Reshaping an antibody against a bS18 acetyltransferase

How can an antibody cover a surface where greasy and charged side chains lie side by side? This site on the [ribosomal protein bS18]-alanine N-acetyltransferase from Armatimonadota mixes tryptophans and isoleucines, which favor burial, with carboxylates, which are costly to strip of water. Every structure and binding outcome here is computed, and none is measured.

Target sequence: MAGYQVEPMLESHMAAVMELERICNPAPWSESSFQAELSNHQATYLVATHNTTLVGFAGYWSIIDEAHVTNIAVHPNHRRNGVGRLLMERILEAAKTTDHTCSTLEVRAGNVAAITLYEKLGFVRCGLRKGYYPKDKEDAVVMWLYGLT

Starting Fv: VH: DVQLQESGPSLVKPSQTLSLTCSVTGDTGFPEDWSWIRKFPGNRLEYMGFVRPDESTYYNPSLKSRISITRDTSKNQYYLDLNSVTTEDTATYYCANRFLDYWGQGTLVTVSA VL: DIVLTQSPATLSVTPGNSVSLSCRASQSVGRLLHWYQQKSHESPRLLIKYMNELDSGIPSRFSGSGSGTDFTLSINSVETEDFGMYFCQQLSSNGITFGGGTKLEIK

Numbering runs sequentially along each chain, not by an antibody scheme. Antibody residues are marked heavy-chain or light-chain, and the rest belong to the target. Each step modifies the incumbent, the best design so far.

Step 1 changes heavy-chain Asp33, in CDR-H1 near the like-charged Glu66, to Pro. With proline installed, the antibody is predicted to be a superior binder and becomes the incumbent. The ring rests against Trp144, while its loop neighbors gain contacts with Val124, Cys126 and Tyr146. Trading repulsion for nonpolar packing probably explains the gain.

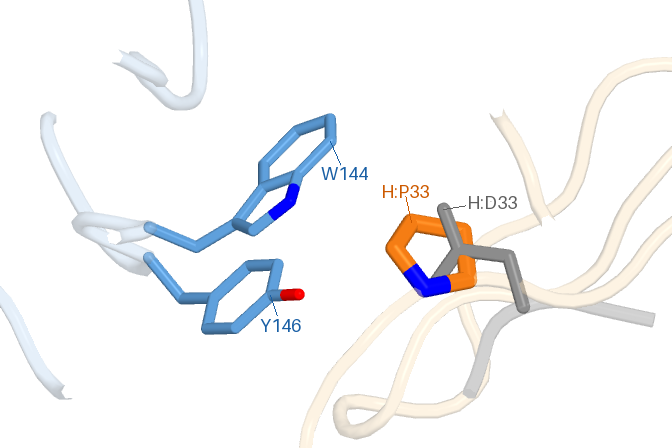
Heavy-chain Asp33 to Pro beside Trp144 and Tyr146, with the old side chain gray, the new one orange and target residues blue. Throughout, dashed lines are the polar contacts of just the one model drawn; a bond that most other predictions lack is treated as absent in the text.

Step 2 changes heavy-chain Pro31 to Arg, heavy-chain Glu55 to Asp and light-chain Asn94 to Gln. Only the proline has steady contacts, touching Val124 and Cys126 and hydrogen-bonding through its backbone to Tyr146. The variant outbinds the incumbent in the prediction, so all three substitutions carry forward. Arginine keeps Cys126 and Tyr146 but loses Val124, and the other two still make no steady contact. The contacts do not explain this gain.

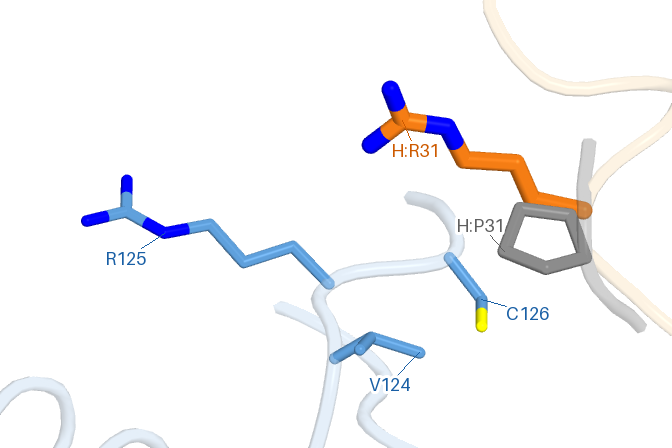
Heavy-chain Pro31 to Arg beside Val124, Arg125 and Cys126.

Step 3 alters CDR-H2: heavy-chain Arg52 to Lys, heavy-chain Pro53 to Gln and heavy-chain Tyr58 to Leu. The arginine forms salt bridges with Asp65 and Glu66, the proline touches Tyr146, and the tyrosine touches Ile64. The modelled grip loosens, and the incumbent stays. Glutamine and leucine keep their predecessors' partners. Lysine holds Asp65 and bonds to Thr101 but loses Glu66, suggesting that its amine cannot span both acids as arginine's broad guanidinium does.

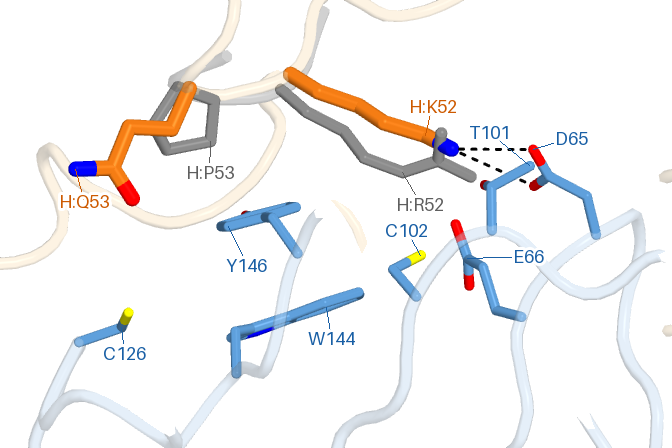
Heavy-chain Arg52 to Lys and heavy-chain Pro53 to Gln near Asp65, Glu66, Thr101 and Tyr146.

Step 4 changes heavy-chain Arg52 to Leu, light-chain Val29 to Thr and light-chain Ser92 to Val. The arginine bridges both acids, Gln42 just brushes the old valine, and the serine, in CDR-L3, shares a backbone hydrogen bond with Ile64. This sequence is predicted to bind far more loosely and is dropped. Both bridges and the backbone bond disappear, and either loss could be responsible.

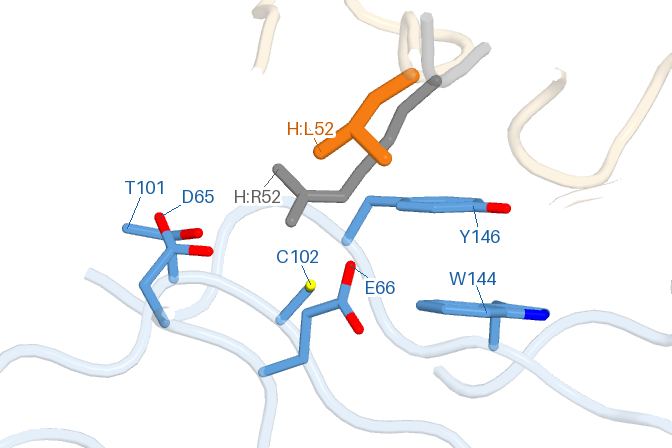
Heavy-chain Arg52 to Leu near Asp65, Glu66 and Tyr146.

Step 5 changes heavy-chain Pro53 to Val, light-chain Leu91 to Glu and light-chain Ser92 to Thr. The proline touches Tyr146, the leucine meets Ile63 and Gln42, and the serine bonds to Ile64. On this prediction, the substitutions make binding stronger, and all carry forward. Valine retains Tyr146, and glutamate retains Ile63. Threonine preserves the backbone bond while adding packing against Gln42, a plausible benefit that this step cannot isolate.

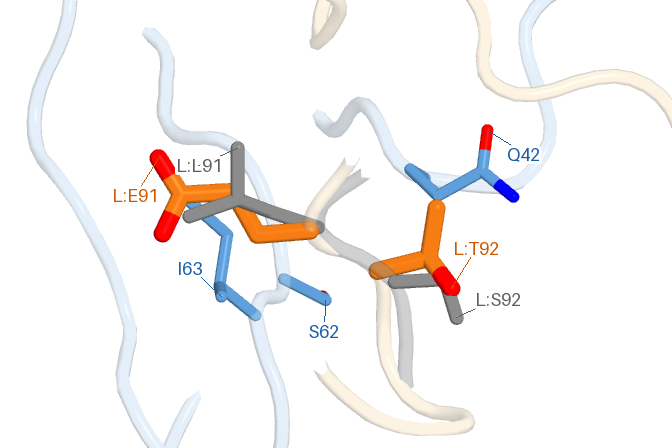
Light-chain Ser92 to Thr and light-chain Leu91 to Glu beside Gln42, Ser62 and Ile63.

Step 6 changes heavy-chain Arg31 to Thr, heavy-chain Arg98 to Leu and light-chain Gly95 to Ser. The first arginine contacts Cys126, the second, in CDR-H3, pairs with Glu66 and leans on Trp144, and the glycine grazes Ile64. With these installed, the antibody is expected to be an inferior binder and is set aside. Threonine still engages Cys126, and leucine still meets Trp144. The lost Glu66 bridge is a likely cost, though some aromatic packing elsewhere also goes.

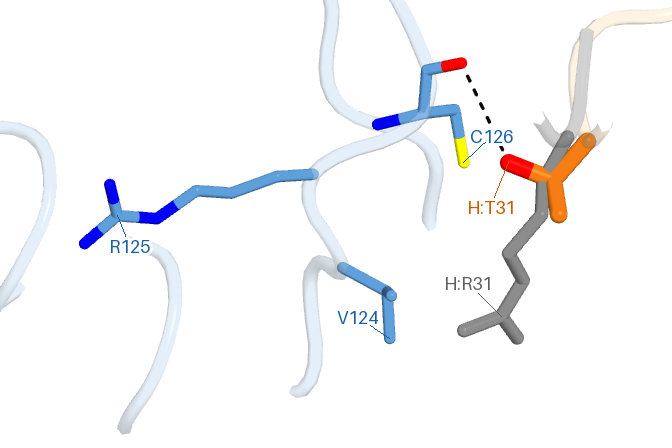
Heavy-chain Arg31 to Thr beside Val124, Arg125 and Cys126.

Step 7 changes light-chain Glu91 to Ser, light-chain Thr92 to Arg and light-chain Ser93 to Trp, in the stretch lying along Gln42, Ile63 and Ile64. The variant falls far short of the incumbent in predicted binding and is discarded. Arginine bonds to Asn40 and tryptophan meets Gln42, but the Ile64 backbone bond vanishes and serine scarcely reaches Ile63. The added bulk may push the loop off the target's backbone.

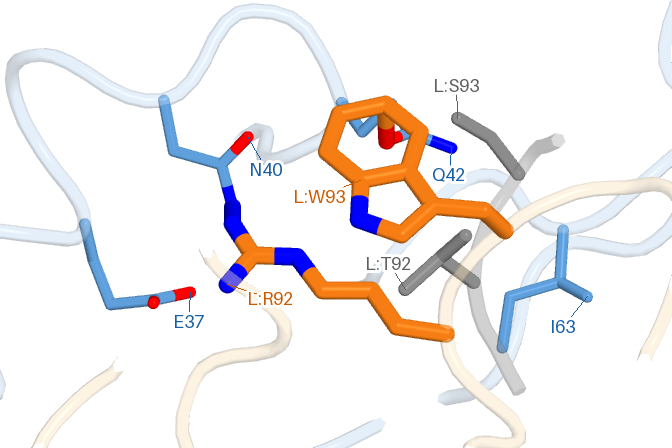
Light-chain Thr92 to Arg and light-chain Ser93 to Trp near Asn40, Gln42 and Ile63, with the old binder overlaid on the new pose.

Step 8 changes heavy-chain Arg98 to Lys, light-chain Gly30 to Thr and light-chain Thr92 to Phe. The arginine engages Glu66 and Trp144, the glycine skims Asn40 and Gln42, and the old threonine bonds to Ile64. The computed grip loosens greatly, so the incumbent stands. Lysine keeps both partners and the new threonine meets Asn40, but phenylalanine touches Gln42 without the Ile64 bond. Suspicion again falls on that missing bond.

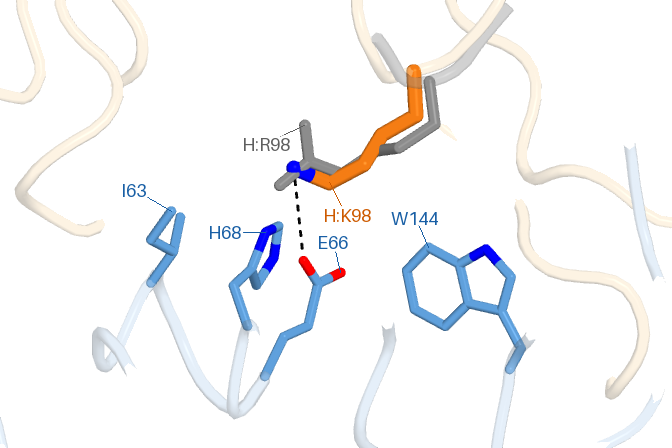
Heavy-chain Arg98 to Lys near Glu66, His68 and Trp144.

Step 9 changes light-chain Arg31 to Pro in CDR-L1, where the arginine hydrogen-bonds to Ser33 and lies against Trp61. The sequence is predicted to bind about as tightly and is not adopted. Proline keeps Trp61 but loses Ser33, suggesting that this hydrogen bond adds little.

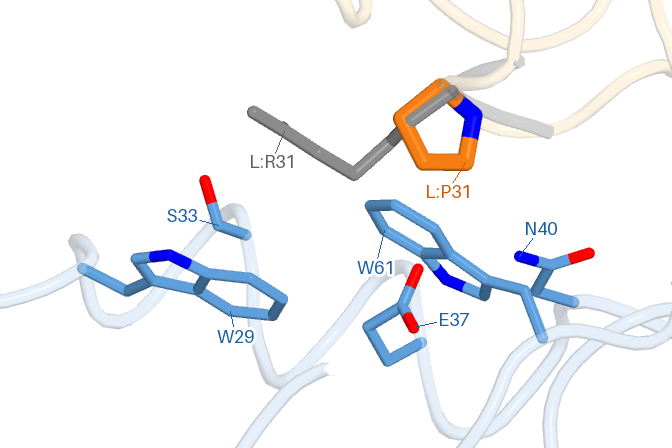
Light-chain Arg31 to Pro near Ser33, Glu37 and Trp61.

Step 10 changes heavy-chain Arg52 to Thr, light-chain Ser28 to Thr and light-chain Arg31 to Asn. The originals respectively bridge the acidic pair, graze Gln42, and contact Ser33 and Trp61. On this prediction, binding becomes far weaker, and the incumbent remains. The variant cannot be placed reliably, so its contacts are unknown. Earlier steps make the heavy-chain arginine's removal the likeliest cause.

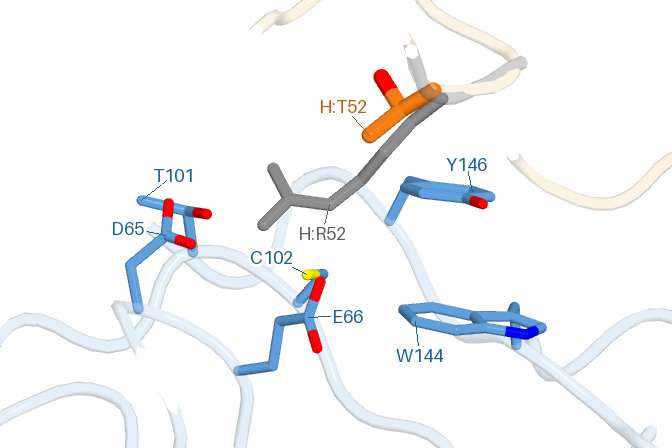
Heavy-chain Arg52 to Thr near Asp65 and Glu66, with the variant overlaid on the incumbent's pose.

Step 11 changes heavy-chain Arg52 to Leu, heavy-chain Arg98 to Leu and light-chain Leu32 to Met. Both arginines pair with Glu66, the first also with Asp65, while the old leucine touches Gln42, Trp61 and Ile63. With these installed, the antibody is predicted to be a far inferior binder and is rejected. No trustworthy arrangement emerges, plausibly because the acids have lost both positive partners.

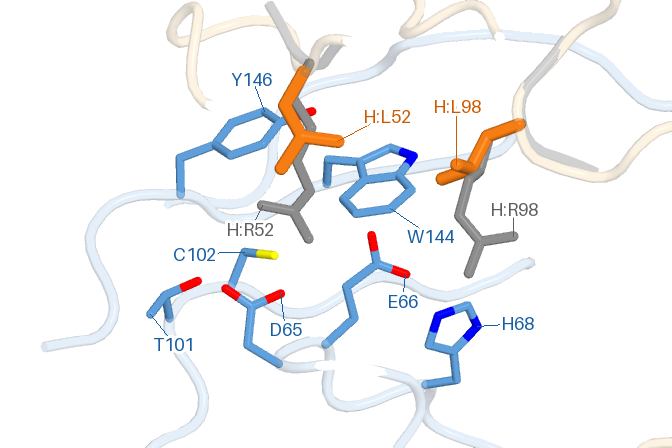
Heavy-chain Arg52 to Leu and heavy-chain Arg98 to Leu near Asp65, Glu66 and Trp144, overlaid on the incumbent's pose.

Step 12 changes heavy-chain Phe30 to Tyr, light-chain Arg31 to Gln and light-chain Gln94 to Ser. The phenylalanine skims Cys126 and Gly127, the arginine contacts Ser33 and Trp61, and the old glutamine has no steady partner. The variant roughly matches the incumbent in predicted binding and does not replace it. Tyrosine settles on Gly127, while the new glutamine keeps Trp61 and bonds to Glu37 instead of Ser33, apparently an even trade.

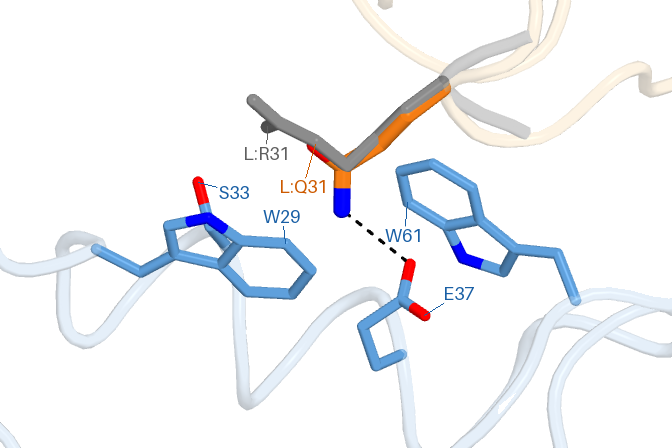
Light-chain Arg31 to Gln near Ser33, Glu37 and Trp61.

Step 13 changes light-chain Leu32 to Ala, light-chain Tyr50 to Gly and light-chain Thr92 to Asn. The leucine touches Gln42, Trp61 and Ile63, the tyrosine touches Trp61, and the threonine bonds to Ile64. The modelled grip stays about the same, and the incumbent is kept. Packing thins, but asparagine preserves the backbone bond. A new salt bridge from light-chain Arg31 to Glu37 may help compensate.

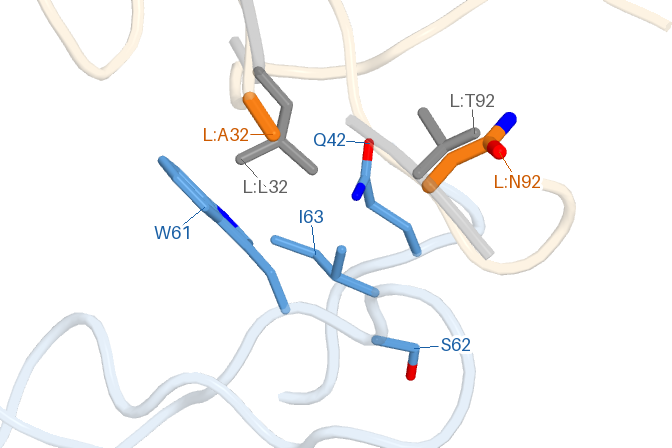
Light-chain Thr92 to Asn and light-chain Leu32 to Ala beside Gln42, Trp61 and Ile63.

Step 14 changes heavy-chain Phe30 to Tyr, heavy-chain Glu32 to Gln and light-chain Leu32 to Arg. The phenylalanine grazes Cys126, the glutamate rests on it, and the leucine meets Gln42, Trp61 and Ile63. This sequence is expected to bind more loosely and is dropped. Tyrosine makes no steady contact, glutamine only brushes the target, and arginine lies against Trp61 and Ile63. Since alanine was tolerated there, placing charge on this greasy patch may be the cost, although the heavy-chain substitutions could contribute.

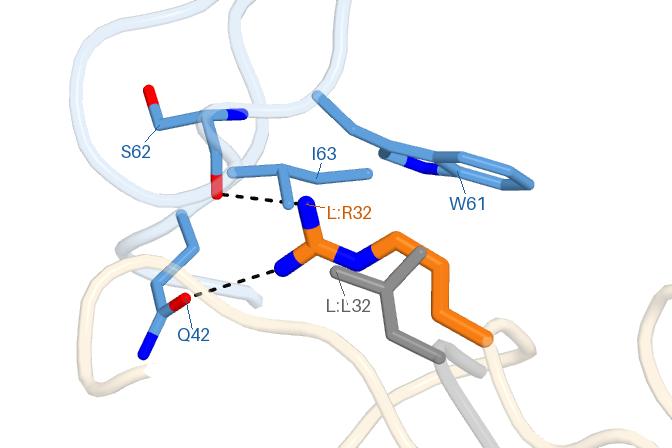
Light-chain Leu32 to Arg beside Gln42, Trp61 and Ile63.

Step 15 changes light-chain Ser28, which scarcely reaches Gln42, to Arg. On this prediction, binding is little different, and the incumbent stays. The new hydrogen bond to Gln42 comes from the residue's backbone, so the side chain probably matters little.

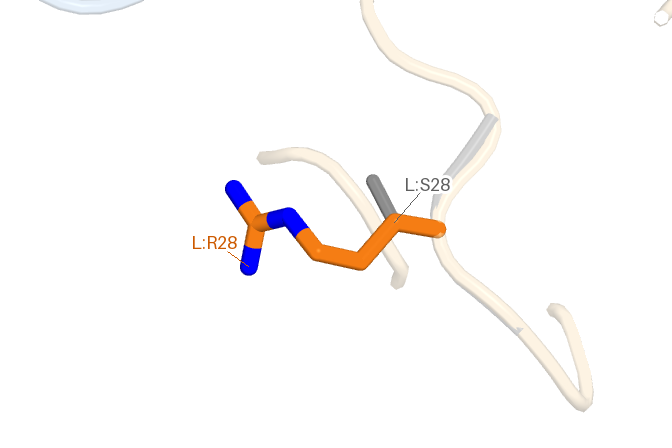
Light-chain Ser28 to Arg, with no target residue close enough to draw.

The best design is the one from step 5, predicted to bind far better than the start. Its heavy-chain substitutions are Pro31 to Arg, Asp33 to Pro, Pro53 to Val and Glu55 to Asp. Its light-chain substitutions are Leu91 to Glu, Ser92 to Thr and Asn94 to Gln.

Final Fv: VH: DVQLQESGPSLVKPSQTLSLTCSVTGDTGFREPWSWIRKFPGNRLEYMGFVRVDDSTYYNPSLKSRISITRDTSKNQYYLDLNSVTTEDTATYYCANRFLDYWGQGTLVTVSA VL: DIVLTQSPATLSVTPGNSVSLSCRASQSVGRLLHWYQQKSHESPRLLIKYMNELDSGIPSRFSGSGSGTDFTLSINSVETEDFGMYFCQQETSQGITFGGGTKLEIK

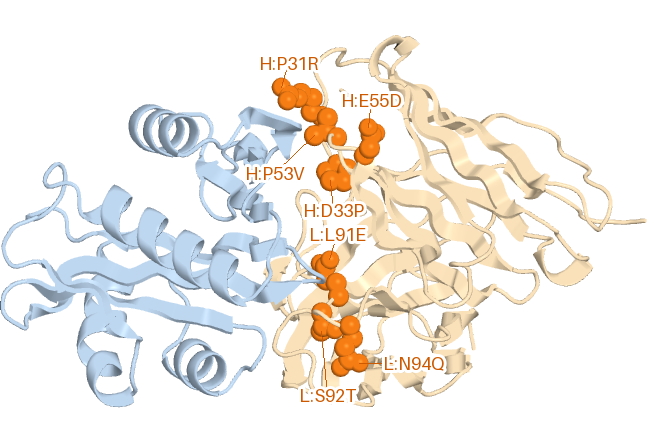
The final complex, with the target pale blue, the antibody pale orange and side chains that differ from the start as orange spheres.

The predictions favor positive charge facing Asp65 and Glu66, supplied by heavy-chain Arg52 and heavy-chain Arg98. Every variant replacing either fares worse, though always alongside other substitutions. Nearby, they favor proline over aspartate at heavy-chain position 33, against Trp144. At light-chain position 92 they favor a small polar residue, since Ser, Thr and Asn can keep the backbone bond to Ile64, whereas variants with Val, Arg or Phe lose it.

Around these anchors, heavy-chain Phe50 and heavy-chain Tyr58 cover Ile64, and heavy-chain Phe99 covers Val142 and Trp144. The light-chain rim around Trp61 accepts more varied side chains. The modelled results argue against an acid at heavy-chain position 33, bulk at light-chain position 92 and, more tentatively, positive charge at light-chain position 32.